The starting design is an 89-residue minibinder that lies against the strands of a secretion system C-terminal sorting domain-containing protein from Brumimicrobium salinarum. All structures and outcomes here are computed, and none is confirmed by experiment.

Target sequence: MYPNPTNGNVAVNISLNEEVNGQLYITDMNGRVLKTAFDNQILRAGDSRHQLATESLSKGIYLVHLIVGGERHVKRLVKQ

Starting binder: DNLSARERRYMRVLSKVSRKKFIKFAEKHGFDKKDLKPLNKLSKDEYSYRARIRLVAIANEGIPEFDYSPEIREKKSKKVERLLKELLQ

Predicted starting complex, target first:
């Protein structure tokens, strides 16, 4: 996930060994959804790159959530 | 928000740990105390839900990509189990 810290768009690289439905979104630390990149989208096997627009987000720490195959993956994102 | 069986298990284990102990653990693993203090005001169910998300985020710190391969998923699962063991000590 790059750049992190960011002041604008963030590229999220996703690596999959099979085709799955996926969800990608940003929350604050309290779980409020602030941005959704995609919801219930079929993601191809292999590597893919997805953009998150964070320009509208205030300075702070956020959580980036990827849900694939019913499994939640979370990373911290620092907005500057 | 649909929770997996694994996520529900993490929440059950976290509900057995005092909030003070979890907050100290999370601060040790890179969360700011200002972002952790609100956890003290949550209901029991909301607390375990939010604590689990922080636990998963800590487990993912050493993995630079969102990698869903079986090998990486197993590595993440093992790391979460080690962190839970640390919390229960």
């Amino acid at each position: 996930m790059y750049p992190n810290p960011t002041n604008g768009n963030v590229a999220v690289n996703i690596s999959l060994n099979e085709e799955v439905n996926g969800q990608l979104y940003i929350t604050d630390m309290n779980g409020r959804v602030l941005k959704t990149a995609f919801d219930n989208q079929i993601l191809r096997a292999g590597d893919s790159r997805h953009q998150l627009a964070t320009e509208s987000l205030s300075k702070g720490i956020y959580l980036v959530h990827l849900i694939v195959g019913g499994e939640r993956h979370v990373k911290r994102l620092v907005k500057q | 928000d649909n929770l997996s069986a694994r996520e529900r298990r993490y929440m059950r284990v976290l509900s057995k740990v005092s909030r003070k102990k979890f907050i100290k653990f999370a601060e040790k693993h890179g969360f700011d105390k200002k972002d952790l203090k609100p956890l003290n005001k949550l209901s029991k169910d909301e607390y375990s839900y939010r604590a689990r998300i922080r636990l998963v985020a800590i487990a993912n710190e050493g993995i630079p990509e969102f990698d869903y391969s079986p090998e990486i998923r197993e590595k993440k699962s093992k790391k979460v189990e080690r962190l839970l063991k640390e919390l229960l000590q």

The binder's fourth helix rests Ile53, Val56 and Ala57 on target Val74. A loop follows, then a short strand whose backbone pairs with target Asn13 and Ser15. Salt bridges engage target Glu71, Arg72 and Arg76. This design is the first reference, and each mutant that improves on the reference replaces it.

## Mutant 1: position 57

Binder Ala57 to Lys is predicted to diminish binding greatly. The alanine sits against target Val74, whereas the mutant cannot be placed reliably. A long, positive side chain probably fits poorly here, close to target Arg76.

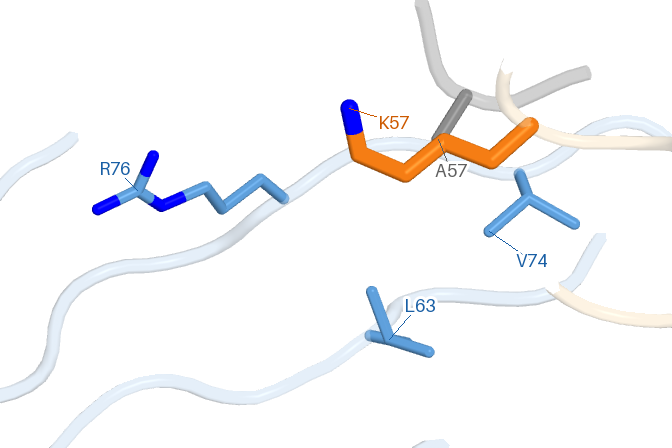
Binder Ala57 (gray) to Lys (orange), with target Leu63, Val74 and Arg76 in blue. These views use one predicted model apiece and draw its polar contacts as dashes; the discussion ignores those that don't recur across predictions.

## Mutant 2: position 61

With binder Glu61 to Asn, predicted affinity is lower. The loop glutamate forms a salt bridge with target Arg76, which the neutral asparagine only grazes. Losing the charge pair is the likely cost.

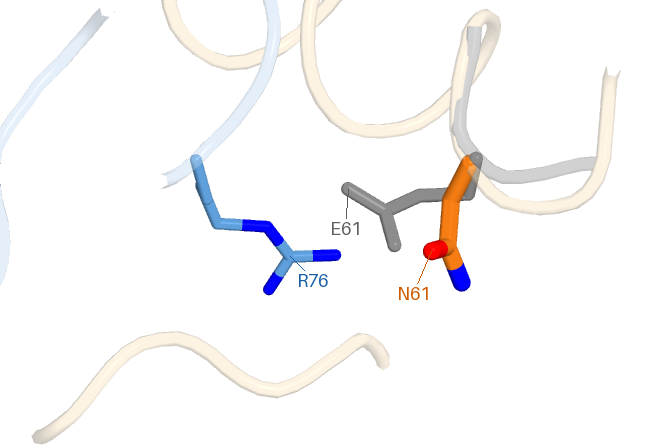
Binder Glu61 to Asn, beside target Arg76.

## Mutant 3: positions 54, 56 and 67

Binder Arg54 to Val, Val56 to Trp and Asp67 to Thr are together expected to hurt. Tryptophan stays on target Val74 and adds a hydrogen bond to the backbone of target Arg72. However, Val54 cannot keep arginine's bond to the backbone of target Met29, and Thr67, in the strand, loosens from target Ser15. No single mutation can be blamed.

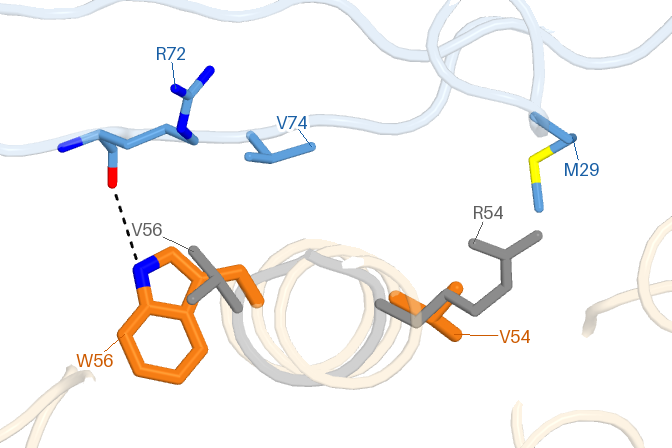
Binder Val56 to Trp and Arg54 to Val, with target Met29, Arg72 and Val74.

## Mutant 4: positions 7 and 68

Computed binding goes down sharply with binder Glu7 to Arg and Tyr68 to Asp. In the reference, Glu7 pairs with target Arg72, and Tyr68 covers target Leu16 and Val68. The mutant has no dependable pose. Charge repulsion at the first site and an acid on nonpolar surface at the second are both plausible causes.

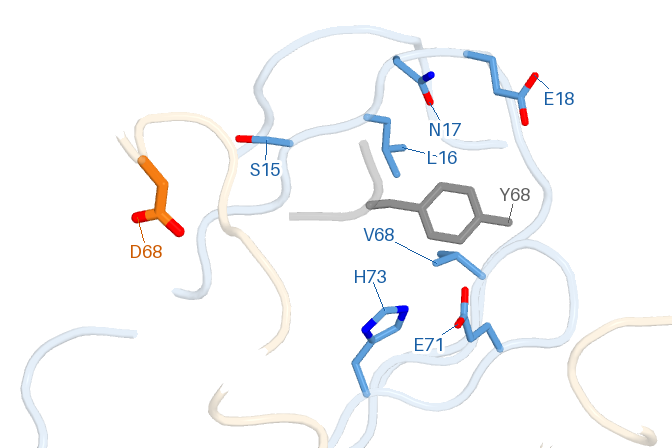
Binder Tyr68 to Asp, overlaid on the reference pose, with target Ser15, Leu16 and Val68.

## Mutant 5: positions 54, 57 and 61

Combining binder Arg54 to Leu, Ala57 to Tyr and Glu61 to Asp is predicted to be very harmful. The original residues touch target Met29, Val74 and Arg76, respectively, but the mutant's placement is uncertain. A bulky ring replacing alanine's methyl group is the leading suspect, given the result with lysine.

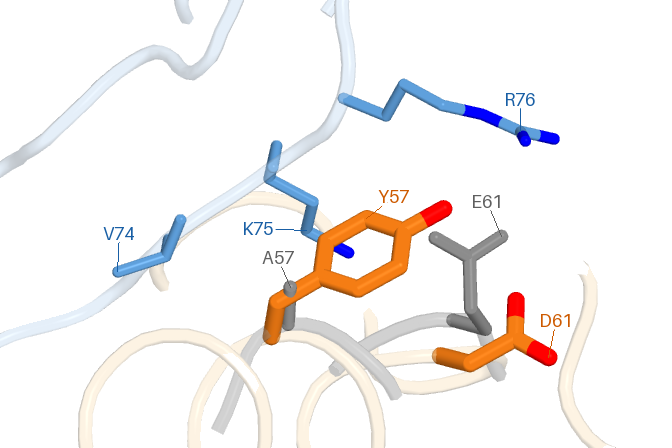
Binder Ala57 to Tyr and Glu61 to Asp, near target Val74, Lys75 and Arg76.

## Mutant 6: position 56

Binder Val56 to Met is predicted to boost binding greatly. Where valine touches target Val74, methionine reaches target Arg72. Its long, flexible side chain may suit the nonpolar stem of that arginine, and it generally favors helices more than valine does. This mutant becomes the reference.

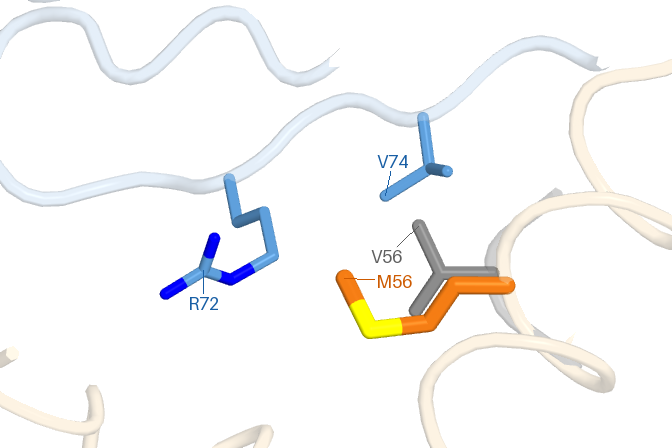
Binder Val56 to Met, with target Arg72 and Val74.

## Mutant 7: positions 61, 66 and 68

Predicted affinity is much lower with binder Glu61 to Arg, Phe66 to Ser and Tyr68 to Arg. No reliable complex emerges. The mutations remove the acid that pairs with target Arg76 and the rings covering target Val12, Ile14, Leu16 and Val68. Any of these losses could contribute.

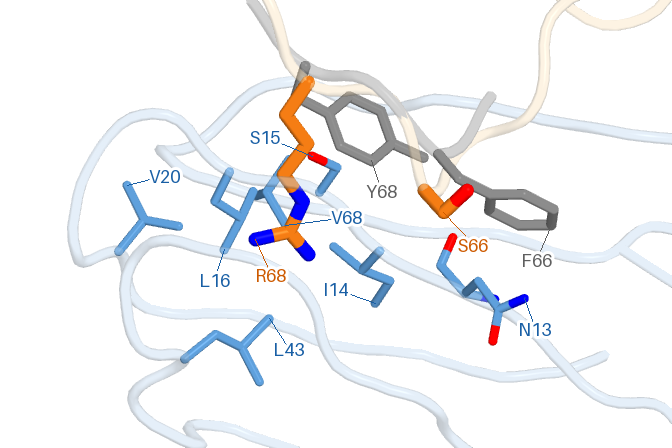
Binder Phe66 to Ser and Tyr68 to Arg, overlaid on the reference pose, with target Ile14, Leu16 and Val68.

## Mutant 8: position 64

Binder Pro64 to Leu is predicted to be harmless, with no clear gain. The loop proline has no consistent partner, and leucine merely brushes target Lys75, so its nonpolar surface seems to go unused. The reference stands.

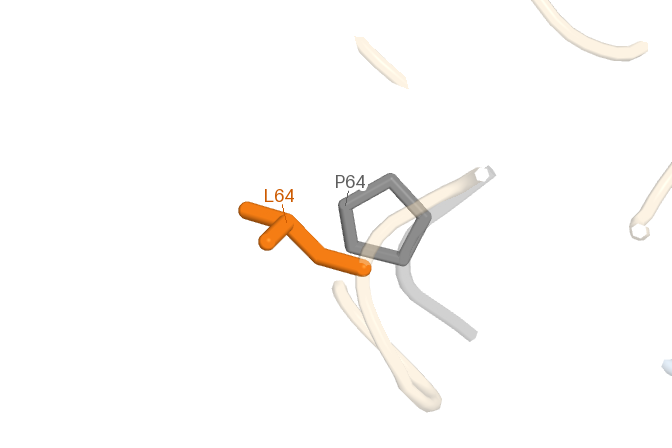
Binder Pro64 to Leu, with no target residue close enough to draw.

## Mutant 9: positions 63 and 64

When binder Ile63 to Pro accompanies Pro64 to Leu, computed binding goes up. Position 63 keeps its backbone hydrogen bond to target Lys75. Leu64 now nestles among target Asn4, Val10, Val12, Val64 and Lys75, and pairs its backbone with that of target Asn13. Since leucine alone changes little, Pro63 probably reshapes the loop to present it. Both mutations are carried forward.

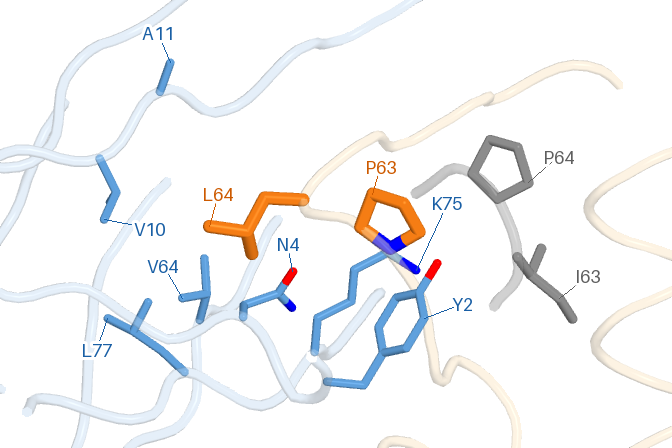
Binder Ile63 to Pro and Pro64 to Leu, the old binder overlaid on the new pose, with target Asn4, Val10, Val64 and Lys75.

## Mutant 10: position 61

Binder Glu61 to Asp leaves predicted affinity about the same and is not retained. The shorter acid still bridges to target Arg76. Set beside the asparagine result, this suggests that charge matters more than length.

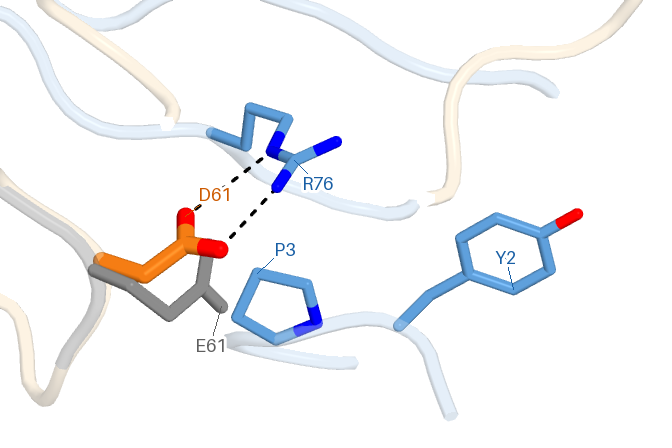
Binder Glu61 to Asp, with target Tyr2, Pro3 and Arg76.

## Mutant 11: positions 56 and 64

Changing binder Met56 to Val and Leu64 to Pro is expected to hurt badly. Valine gives up target Arg72 for Val74. Proline keeps the backbone pairing and touches target Pro3 and Val10, but lacks leucine's reach to target Val12 and Val64. Poorer packing at either site or both could be responsible.

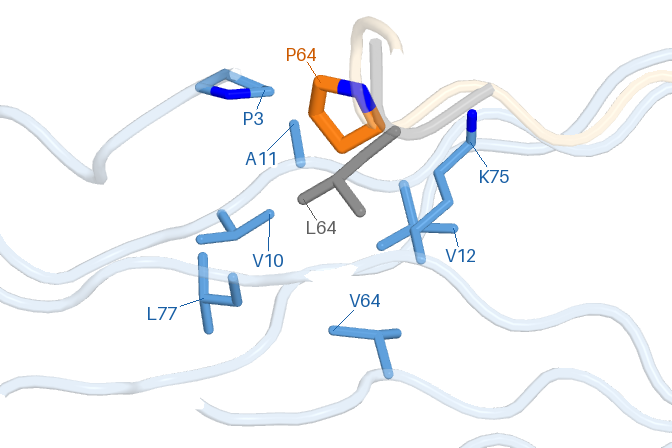
Binder Leu64 to Pro, with target Pro3, Val10, Val12 and Val64.

## Mutant 12: positions 62, 63 and 64

Binder Gly62 to Asp, Pro63 to Ile and Leu64 to Glu are jointly predicted to diminish binding. Position 62 loses its backbone hydrogen bond to target Asn4, and Glu64 only skims target Met1 and Lys75. An acid is ill suited to the valine patch that holds leucine, although altered loop shape may also count.

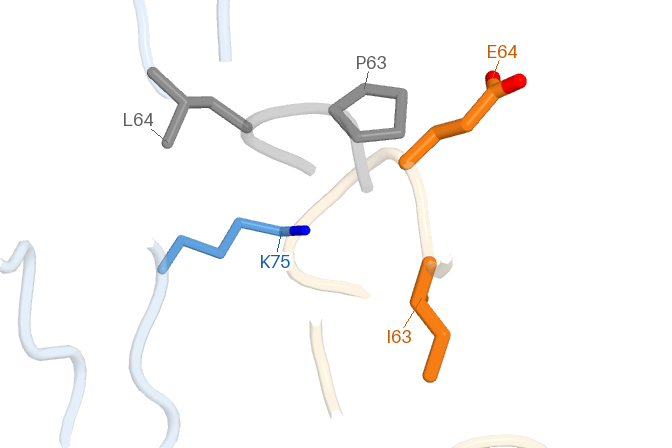
Binder Pro63 to Ile and Leu64 to Glu, the old binder overlaid on the new pose, with target Lys75.

## Mutant 13: positions 6, 64 and 67

Computed binding holds steady with binder Arg6 to Lys, Leu64 to Met and Asp67 to Leu. Lysine preserves the salt bridge to target Glu71, and methionine fills leucine's site while also reaching target Leu77. Position 67 hardly meets target Ser15 in either form. The chemistry of the main contacts is conserved, and the reference stays.

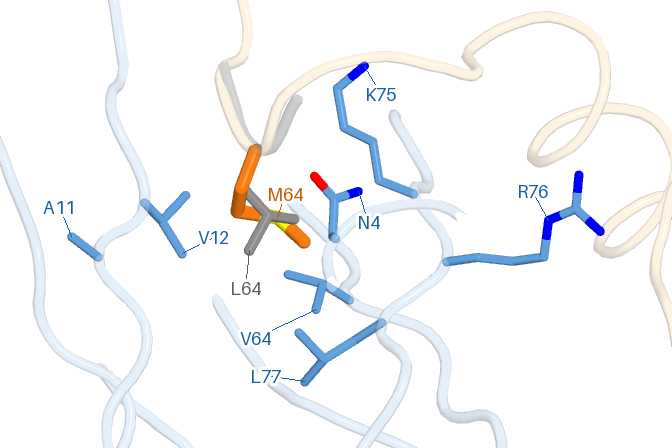
Binder Leu64 to Met, among target Val12, Val64, Lys75 and Leu77.

## Mutant 14: positions 32, 52 and 54

Predicted affinity is higher with binder Asp32 to Pro, Arg52 to Lys and Arg54 to Ile. Pro32 and its loop neighbor Phe31 settle onto target Ile61. Ile54 lies against target Met29 without arginine's hydrogen bond, while Lys52 remains near the like charge of target Arg72, to which binder Tyr49 gains a hydrogen bond. Added nonpolar packing may explain the gain, but the mutations' shares are unknown. All three enter the reference.

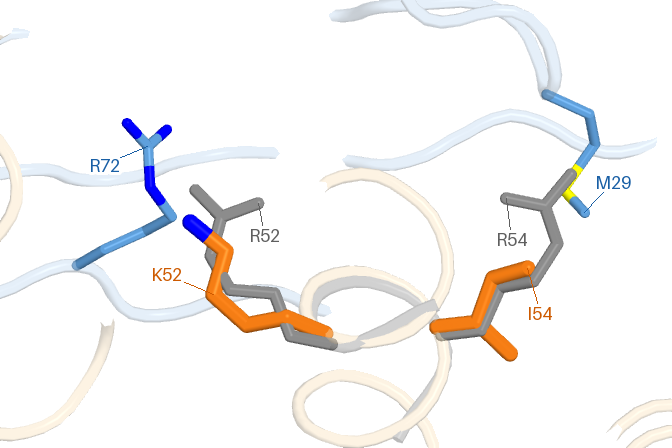
Binder Arg54 to Ile and Arg52 to Lys, with target Met29 and Arg72.

## Mutant 15: positions 49 and 57

Binder Tyr49 to Asp with Ala57 to Glu is predicted to be harmful. Asp49 loses the hydrogen bond to target Arg72, while Glu57 gains a salt bridge with target Arg76. Around them, binder Gly30, Phe31 and Met56 lose contacts with target Arg76, Ile61 and Val74, respectively. The larger side chain at 57 may disturb their seating.

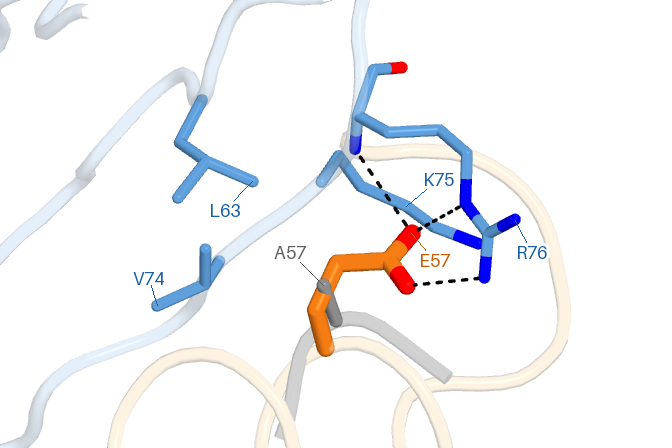
Binder Ala57 to Glu, with target Leu63, Val74, Lys75 and Arg76.

## Mutant 16: position 49

On its own, binder Tyr49 to Asp is predicted to be harmless, and the reference is unchanged. The hydrogen bond to target Arg72 disappears again, so it seems dispensable. This points to Glu57 as the liability in the preceding mutant, despite its salt bridge.

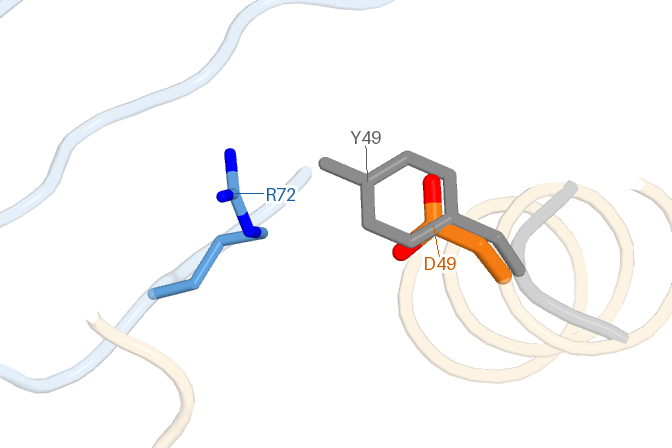
Binder Tyr49 to Asp, beside target Arg72.

## What the predictions favor

The best design is mutant 14, with much higher predicted affinity than the start and a confidently modelled interface. It carries Asp32 to Pro, Arg52 to Lys, Arg54 to Ile, Val56 to Met, Ile63 to Pro and Pro64 to Leu.

Final binder: DNLSARERRYMRVLSKVSRKKFIKFAEKHGFPKKDLKPLNKLSKDEYSYRAKIILMAIANEGPLEFDYSPEIREKKSKKVERLLKELLQ

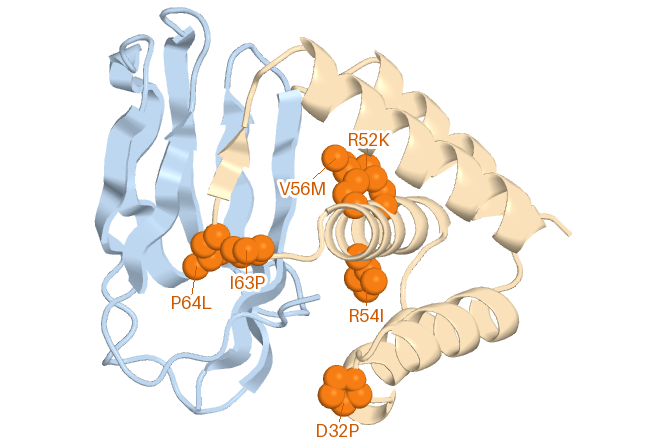
The final complex, target pale blue and binder pale orange, with side chains that differ from the start as orange spheres.

On the binder's fourth helix, the predictions favor methionine at 56, reaching target Arg72, beside a small alanine at 57 against target Val74. In the following loop they favor an acid at 61 for target Arg76, and proline at 63 together with leucine or methionine at 64 for target Val10, Val12 and Val64. Combined mutations give less direct support for aromatic rings at binder positions 66 and 68, and for nonpolar packing on target Met29 and Ile61.

The binder changes to avoid are a large or charged residue at 57, loss of the negative charge at 61 and, probably, polar replacements at 64, 66 and 68.